Engineer: The target is an SCP2 domain-containing protein: MSLENVKEQMTQMLGELEALNATVKFDCKEDGIIFLDATQEPAQLSEEDDFADCTIRISTKNLEKLIAGKLDPMLAYTMGKLKIKGSMGTALKLTNLLN
The starting nanobody is: EVQLLESGGGLVQPGGSLRLSCAASGFISKNSALSWVRQAPGKGPEWVSGISMLNGSIYYADSVQGRFTISRDNSKNTLYLQMNSLRAEDTAVYYCARYEFDPSREGNYGPTIDSRGQGTLVTVSS

The two are predicted to dock like this:
């Protein structure tokens, strides 16, 4: 399972993610970073380690589950499978969009 | 403030069953997760199962999948854990826990539990 596969899956969801209207950085630890800029139309993905409204630290495997709808973000947070720095409101919006 | 009170623990033989209850006082918002966490003697806490109040999603730890069932009675503001096929390694103090996403907060990789009860002891022994 690779970060590039996850990026490809997220690219297919960019239309839905535009509603987030924020920046989110997915910190996949050793595998690298996916930076989502959902403040633009179209929303864009990059690998830049820039400031984001919300940073989500999560394994690549769990991120893939999250975007596939196989892992609820709120439960993943309580399980410790993801950690959040920055805007909790942005994290909540993401939770709502993935449902 | 939400307060949580666990009950239903006790002594049970291997292979037996118990149902734990968690009575909640106060309002539980749709932005909350409710979970069961257990702590065995001399060990750290282990997340067992949880339910999202937003969409009703349910998740189980691998160690209990197929044996435990989490459920909620909305009319009584009560969370349940039905535990079947109990094993000695299920012996622990079981806690009910709650976390609420608050959009006004800033995260700092901090704690994932806002409140929990005092726990109820489950002992699985011959």
């Amino acid at each position: 399972m690779s970060l590039e596969n996850v990026k490809e899956q997220m690219t297919q969801m960019l239309g839905e993610l535009e509603a987030l209207n924020a920046t989110v950085k997915f910190d996949c630890k050793e595998d690298g970073i996916i930076f989502l800029d959902a403040t633009q139309e179209p929303a864009q993905l990059s690998e830049e380690d820039d400031f984001a409204d919300c940073t989500i630290r999560i394994s690549t495997k769990n991120l893939e589950k999250l975007i596939a709808g196989k892992l609820d973000p709120m439960l993943a947070y309580t399980m410790g499978k993801l950690k959040i720095k920055g805007s909790m409101g942005t994290a909540l919006k993401l939770t709502n969009l993935l449902n | 403030e939400v307060q949580l009170l666990e009950s239903g623990g006790g002594l049970v033989q291997p292979g037996g069953s118990l149902r734990l209850s968690c009575a909640a006082s106060g309002f539980i918002s749709k932005n909350s997760a409710l979970s069961w966490v257990r702590q065995a003697p001399g060990k750290g806490p282990e997340w067992v199962s949880g339910i999202s109040m937003l969409n009703g999603s349910i998740y189980y730890a691998d160690s209990v999948q197929g044996r435990f069932t989490i459920s909620r009675d909305n009319s009584k503001n009560t969370l349940y854990l039905q535990m079947n096929s109990l094993r000695a390694e299920d012996t622990a103090v079981y806690y009910c826990a709650r976390y609420e996403f608050d959009p006004s907060r800033e995260g700092n990789y901090g704690p994932t539990i806002d409140s929990r009860g005092q726990g109820t002891l489950v002992t699985v022994s011959s």
With each chain numbered sequentially, where is the site?

Analyst: The binder covers a helical patch around target Met74, Leu75 and Tyr77, while its CDR3 loop pairs backbones with target Ile84, Gly86 and Met88. Every structure and outcome here is computed, and none is measured.

Engineer: What does Ser32Lys/Pro111Tyr/Thr112Ala do?

Analyst: The modelled interface deteriorates sharply, so the start remains the incumbent, the best design so far. Binder Pro111 and Thr112 originally hydrogen-bond to target Tyr77 and Thr78, while Ser32 grazes target Met74. No reliable pose emerges, and blame cannot be apportioned.

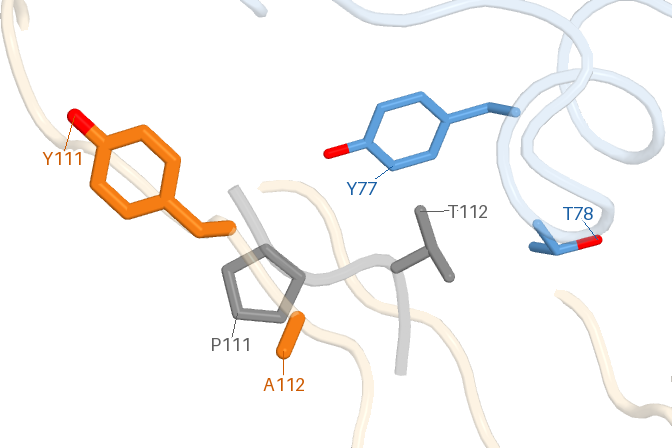
Pro111Tyr/Thr112Ala near target Tyr77 and Thr78, with old side chains gray, new ones orange and target residues blue. Only one of the repeated predictions is pictured each time, with dashes for its possible hydrogen bonds; the description keeps to bonds found in a majority of the models.

Engineer: And Ser32Trp, in CDR1?

Analyst: The modelled interface deteriorates badly. Serine only brushes target Met74, and with tryptophan the binder cannot be placed confidently. The position may lack room for large side chains.

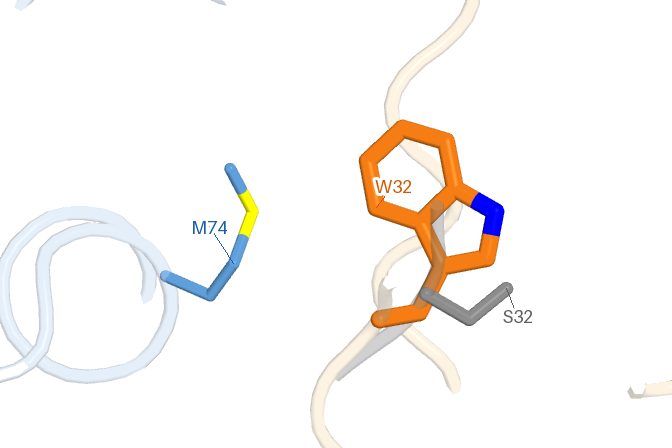
Ser32Trp beside target Met74.

Engineer: What about Pro103Ala, in CDR3?

Analyst: The modelled interface holds level, and proline stays. Alanine turns a glancing contact with target Gly89 into a backbone hydrogen bond, but binder Tyr99 loses target Tyr77, perhaps cancelling the gain.

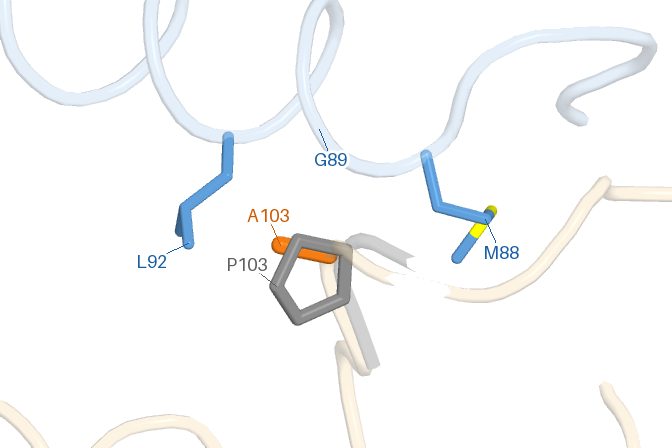
Pro103Ala with target Met88, Gly89 and Leu92.

Engineer: How does Ser52Lys/Tyr99Met/Arg105Tyr fare?

Analyst: The modelled interface deteriorates severely, leaving no dependable pose. In the incumbent, Ser52 touches target Leu75, Tyr99 hydrogen-bonds to target Tyr77, and Arg105 pairs backbones with target Met88. Crowding in CDR2 or loss of the aromatic ring might contribute.

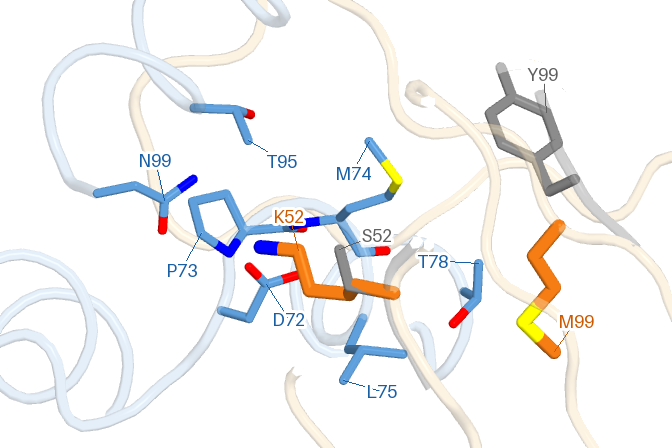
Ser52Lys/Tyr99Met near target Met74, Leu75 and Thr78.

Engineer: And Ile58Asp/Arg105Lys/Tyr109Lys?

Analyst: A large deterioration, with the modelled pose uncertain. Binder Ile58 hardly reaches the target, but Tyr109 lies against target Arg57, Lys83 and Lys85. Lysine there could be repelled, though this design does not isolate it.

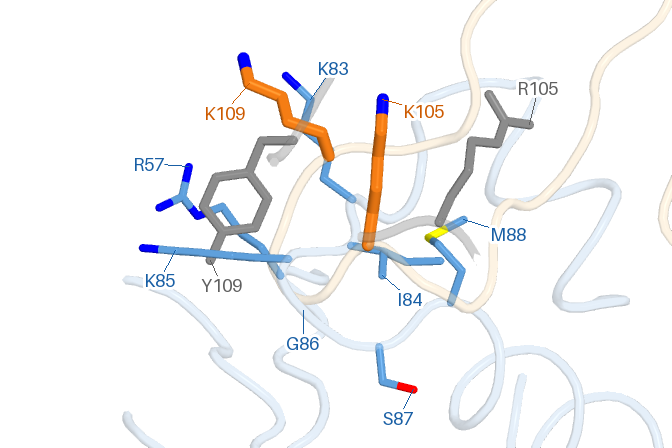
Arg105Lys/Tyr109Lys near target Arg57, Lys83, Lys85 and Met88.

Engineer: What happens with Ser52Pro?

Analyst: The modelled interface deteriorates. Serine rests against target Leu75, whereas proline yields no trustworthy pose, possibly because its ring distorts CDR2.

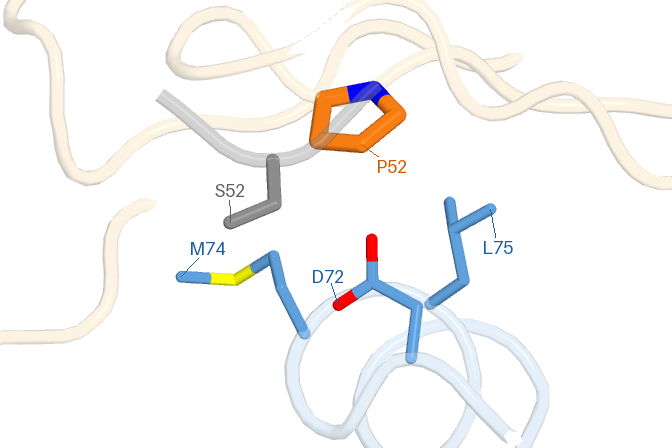
Ser52Pro with target Asp72, Met74 and Leu75.

Engineer: And Arg105Ala, in CDR3?

Analyst: The modelled interface improves, making this the incumbent. The backbone bond to target Met88 persists, and binder Trp47 and Pro103 gain hydrogen bonds to target Thr78 and Gly89, though some other contacts lapse. Arginine's long, charged side chain appears unnecessary for a backbone contact.

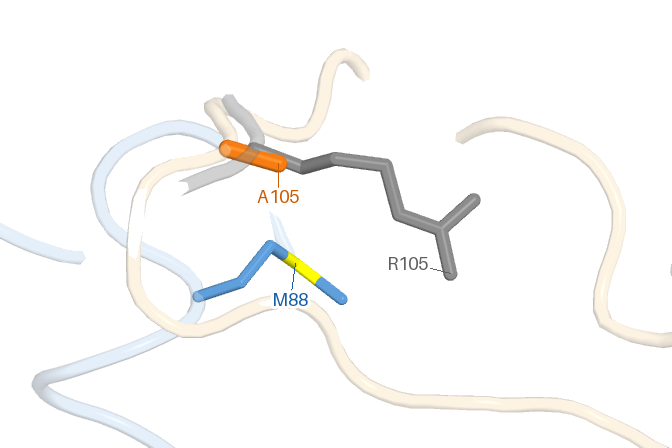
Arg105Ala beside target Met88.

Engineer: What of Ile58Tyr/Tyr99Ile/Pro111Leu?

Analyst: The modelled interface deteriorates greatly, without a credible pose. Binder Ile58 is peripheral, but Tyr99 and Pro111 both hydrogen-bond to target Tyr77 in the incumbent, so disturbing them is a plausible cause.

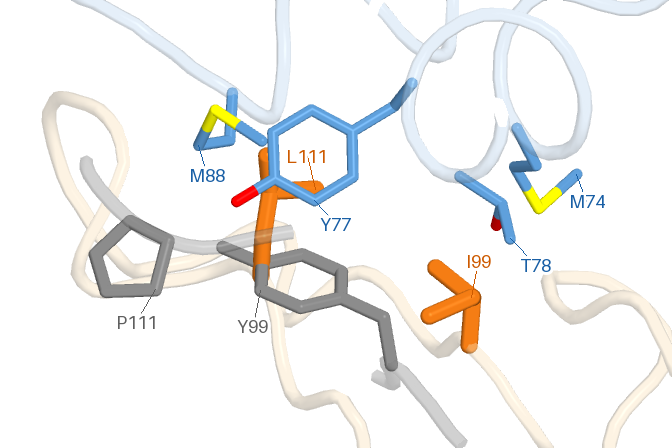
Tyr99Ile/Pro111Leu near target Tyr77, Thr78 and Met88.

Engineer: How about Pro103Leu?

Analyst: It makes the modelled interface deteriorate steeply. Proline bonds through its backbone to target Gly89 and touches target Leu92; leucine leaves the placement unresolved. Since alanine is tolerated in the starting design, bulk seems a likelier problem than lost rigidity.

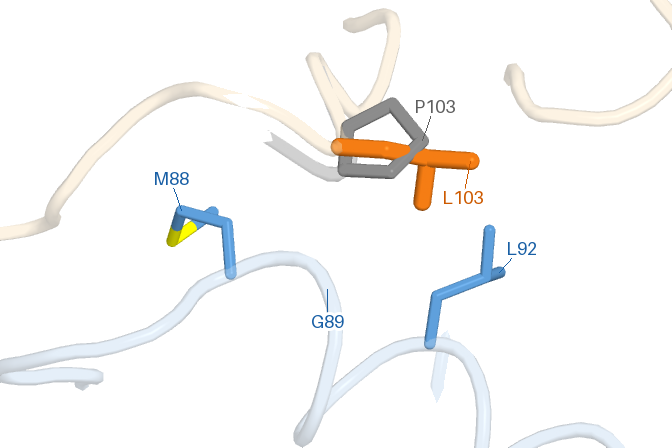
Pro103Leu with target Met88, Gly89 and Leu92.

Engineer: And Tyr109Trp?

Analyst: The modelled interface improves, and the mutation joins Arg105Ala in the incumbent. Tryptophan keeps tyrosine's contacts with target Arg57 and Lys83 through Lys85, and also reaches target Thr55. Its broader ring probably covers these strands better. Binder Asn108 gains a hydrogen bond to target Lys85, while binder Tyr99 trades target Tyr77 and Met88 for Thr78.

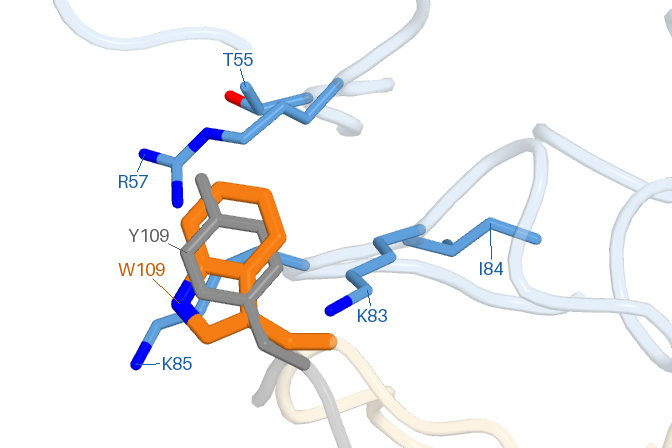
Tyr109Trp with target Thr55, Arg57, Lys83, Ile84 and Lys85.

Engineer: What does Asn31Tyr/Pro103Ala/Glu106Val give?

Analyst: A heavy deterioration of the modelled interface. These positions keep their respective contacts with target Leu92, Gly89 and Gly86. Hydrogen bonds from binder Trp47, Asn108 and Thr112 disappear, but the contacts single out no culprit.

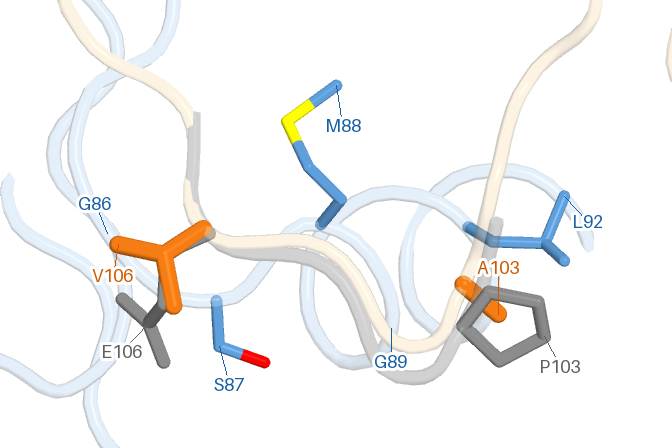
Pro103Ala/Glu106Val near target Gly86, Gly89 and Leu92.

Engineer: And Gly110Glu, in CDR3?

Analyst: The modelled interface deteriorates. Where glycine makes little contact, glutamate forms a salt bridge with target Lys83 and a backbone hydrogen bond to target Tyr77. Binder Thr112 loses its own bond to that tyrosine, but the contacts do not clearly explain the decline.

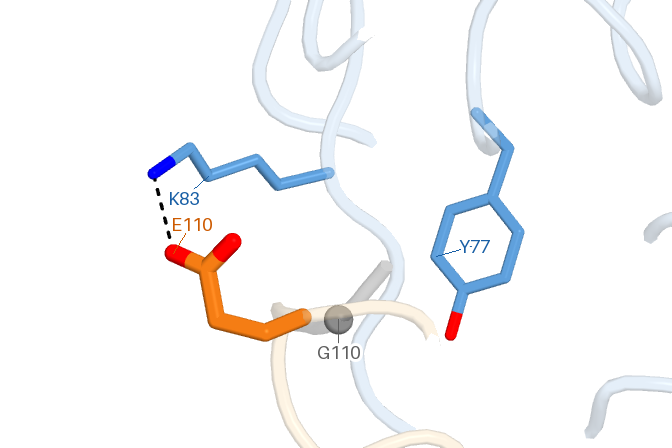
Gly110Glu with target Tyr77 and Lys83.

Engineer: How does Glu106Gln/Asn108Asp/Gly110Glu compare?

Analyst: The modelled interface is essentially unchanged, so the incumbent stands. Binder Gln106 still touches target Gly86, while Asp108 and Glu110 form salt bridges with target Lys85 and Lys83. Losses, including position 108's backbone bond to target Ile84, may offset the charge pairing.

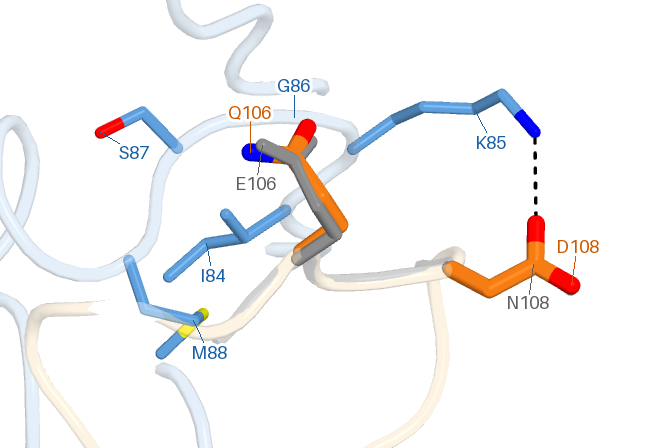
Glu106Gln/Asn108Asp near target Ile84, Lys85 and Gly86.

Engineer: What about Gly107Val?

Analyst: Little changes in the modelled interface overall, and the mutation is not kept. Valine preserves glycine's backbone bond to target Gly86 and adds hydrophobic contact with target Ile84 and Met88. Contacts lost by binder Asn31, Leu54 and Asn108 may balance that.

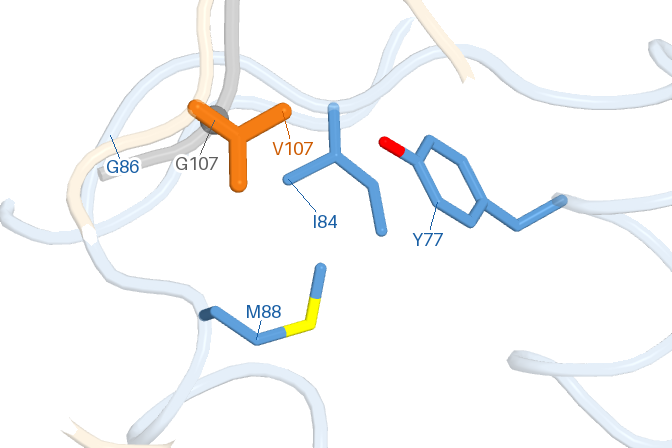
Gly107Val with target Ile84, Gly86 and Met88.

Engineer: And Tyr99Phe/Trp109Tyr/Pro111Gly?

Analyst: The modelled interface deteriorates markedly. Binder Phe99 adds contact with target Met74 and Tyr77, but Tyr109 falls short of target Thr55 and Gly111 nearly lets go of target Tyr77. Replacing proline with glycine may also loosen the loop.

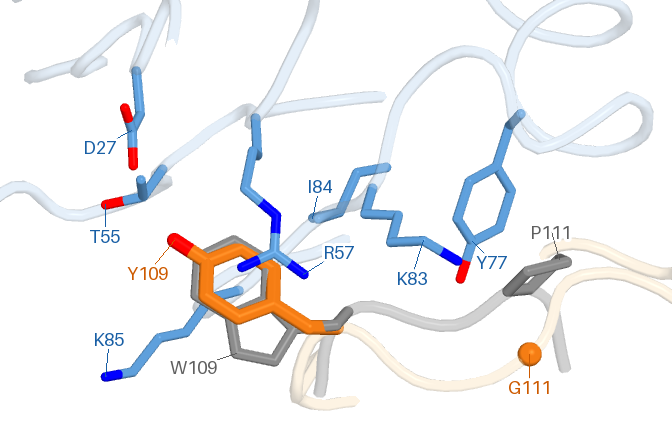
Trp109Tyr/Pro111Gly near target Thr55, Arg57 and Tyr77.

Engineer: What comes of Asn31Ile/Asn55Arg/Thr112Glu?

Analyst: Here the modelled interface deteriorates sharply. Binder position 31 leaves target Leu92, Arg55 bonds to target Thr95's backbone instead of to Asp72, and Glu112 loses the hydrogen bond to target Tyr77. Any of these could matter.

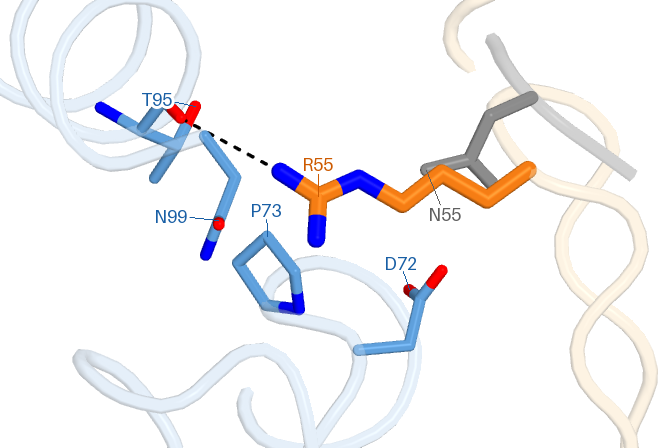
Asn55Arg with target Asp72, Pro73 and Thr95.

Engineer: And Phe101Met/Gly107Val/Trp109Tyr?

Analyst: The modelled interface deteriorates by a wide margin. Binder Met101 keeps phenylalanine's partners and adds target Leu92, and Val107 meets target Ile84 and Met88. Binder Tyr109 hydrogen-bonds to target Arg57 but loses Thr55. Reduced aromatic surface, or binder Asn108's vanished hydrogen bonds, may outweigh the gains.

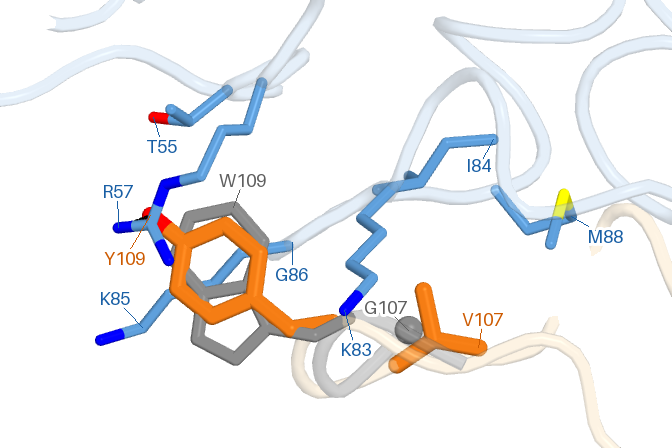
Gly107Val/Trp109Tyr near target Thr55, Arg57, Ile84 and Met88.

Engineer: How about Glu106Gln/Gly107Val/Gly110Glu?

Analyst: The modelled interface improves, and all three enter the incumbent. Binder Gln106 stays against target Gly86, Val107 adds packing with target Ile84 and Met88, and Glu110 pairs with target Lys83. Neither glycine replacement helps alone, so the benefit seems to depend on context. Glutamine may offset the added negative charge, but no design isolates it.

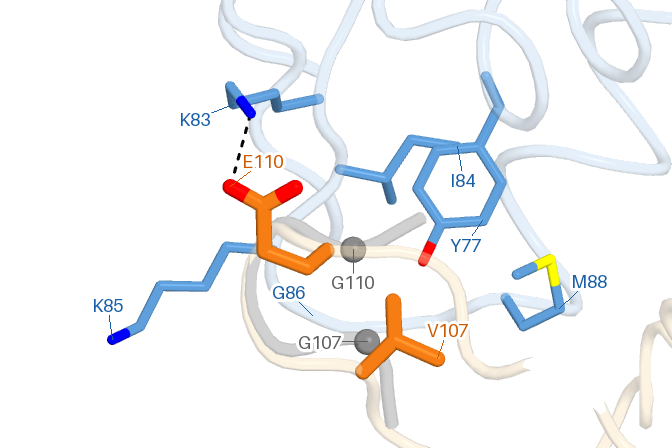
Gly107Val/Gly110Glu near target Tyr77, Lys83, Ile84 and Met88.

Engineer: And Gly50Leu/Asn55Gln/Pro103Ala?

Analyst: The modelled interface deteriorates. In CDR2, Leu50 adds packing against target Leu75, Thr78 and Met79, but Gln55 drops the bond to target Asp72. Binder Ala103 loses target Leu92. Binder Trp47 and Tyr59 also lose hydrogen bonds, perhaps through crowding by leucine.

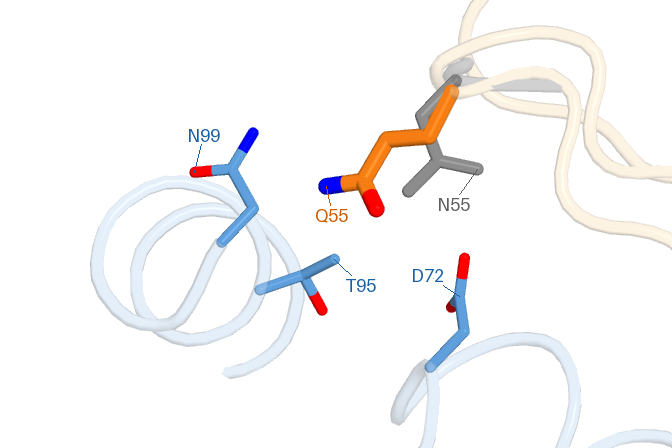
Asn55Gln with target Asp72, Thr95 and Asn99.

Engineer: Which design is best overall?

Analyst: Arg105Ala/Glu106Gln/Gly107Val/Tyr109Trp/Gly110Glu, whose modelled interface improves greatly on the start: EVQLLESGGGLVQPGGSLRLSCAASGFISKNSALSWVRQAPGKGPEWVSGISMLNGSIYYADSVQGRFTISRDNSKNTLYLQMNSLRAEDTAVYYCARYEFDPSAQVNWEPTIDSRGQGTLVTVSS

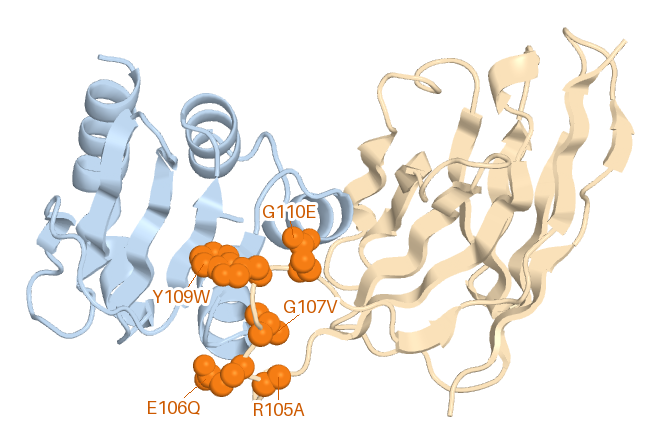
The final complex, with the target pale blue, the binder pale orange and mutated side chains as orange spheres.

Engineer: What does this target want from a binder?

Analyst: The predictions favor a CDR3 that pairs its backbone with target Ile84, Gly86, Met88 and Gly89. Along that loop they prefer compact Pro103, small Ala105 and a broad Trp109 over the target's strands. Neutral Gln106, hydrophobic Val107 and acidic Glu110 are favored as a set. Against the helical patch and its adjoining loop, the best design retains aromatic Trp47, Tyr59, Tyr99 and Phe101, along with Pro111, small Ser52, and Asn55 bonded to target Asp72.

The predictions disfavor bulk at binder positions 32 and 103, and proline at 52. Designs altering binder positions 55, 99, 101, 111 or 112 also fare poorly, although always with other mutations present. An added salt bridge or hydrophobic contact does not by itself ensure a better modelled interface, so each needs weighing against what the rest of the binder gives up.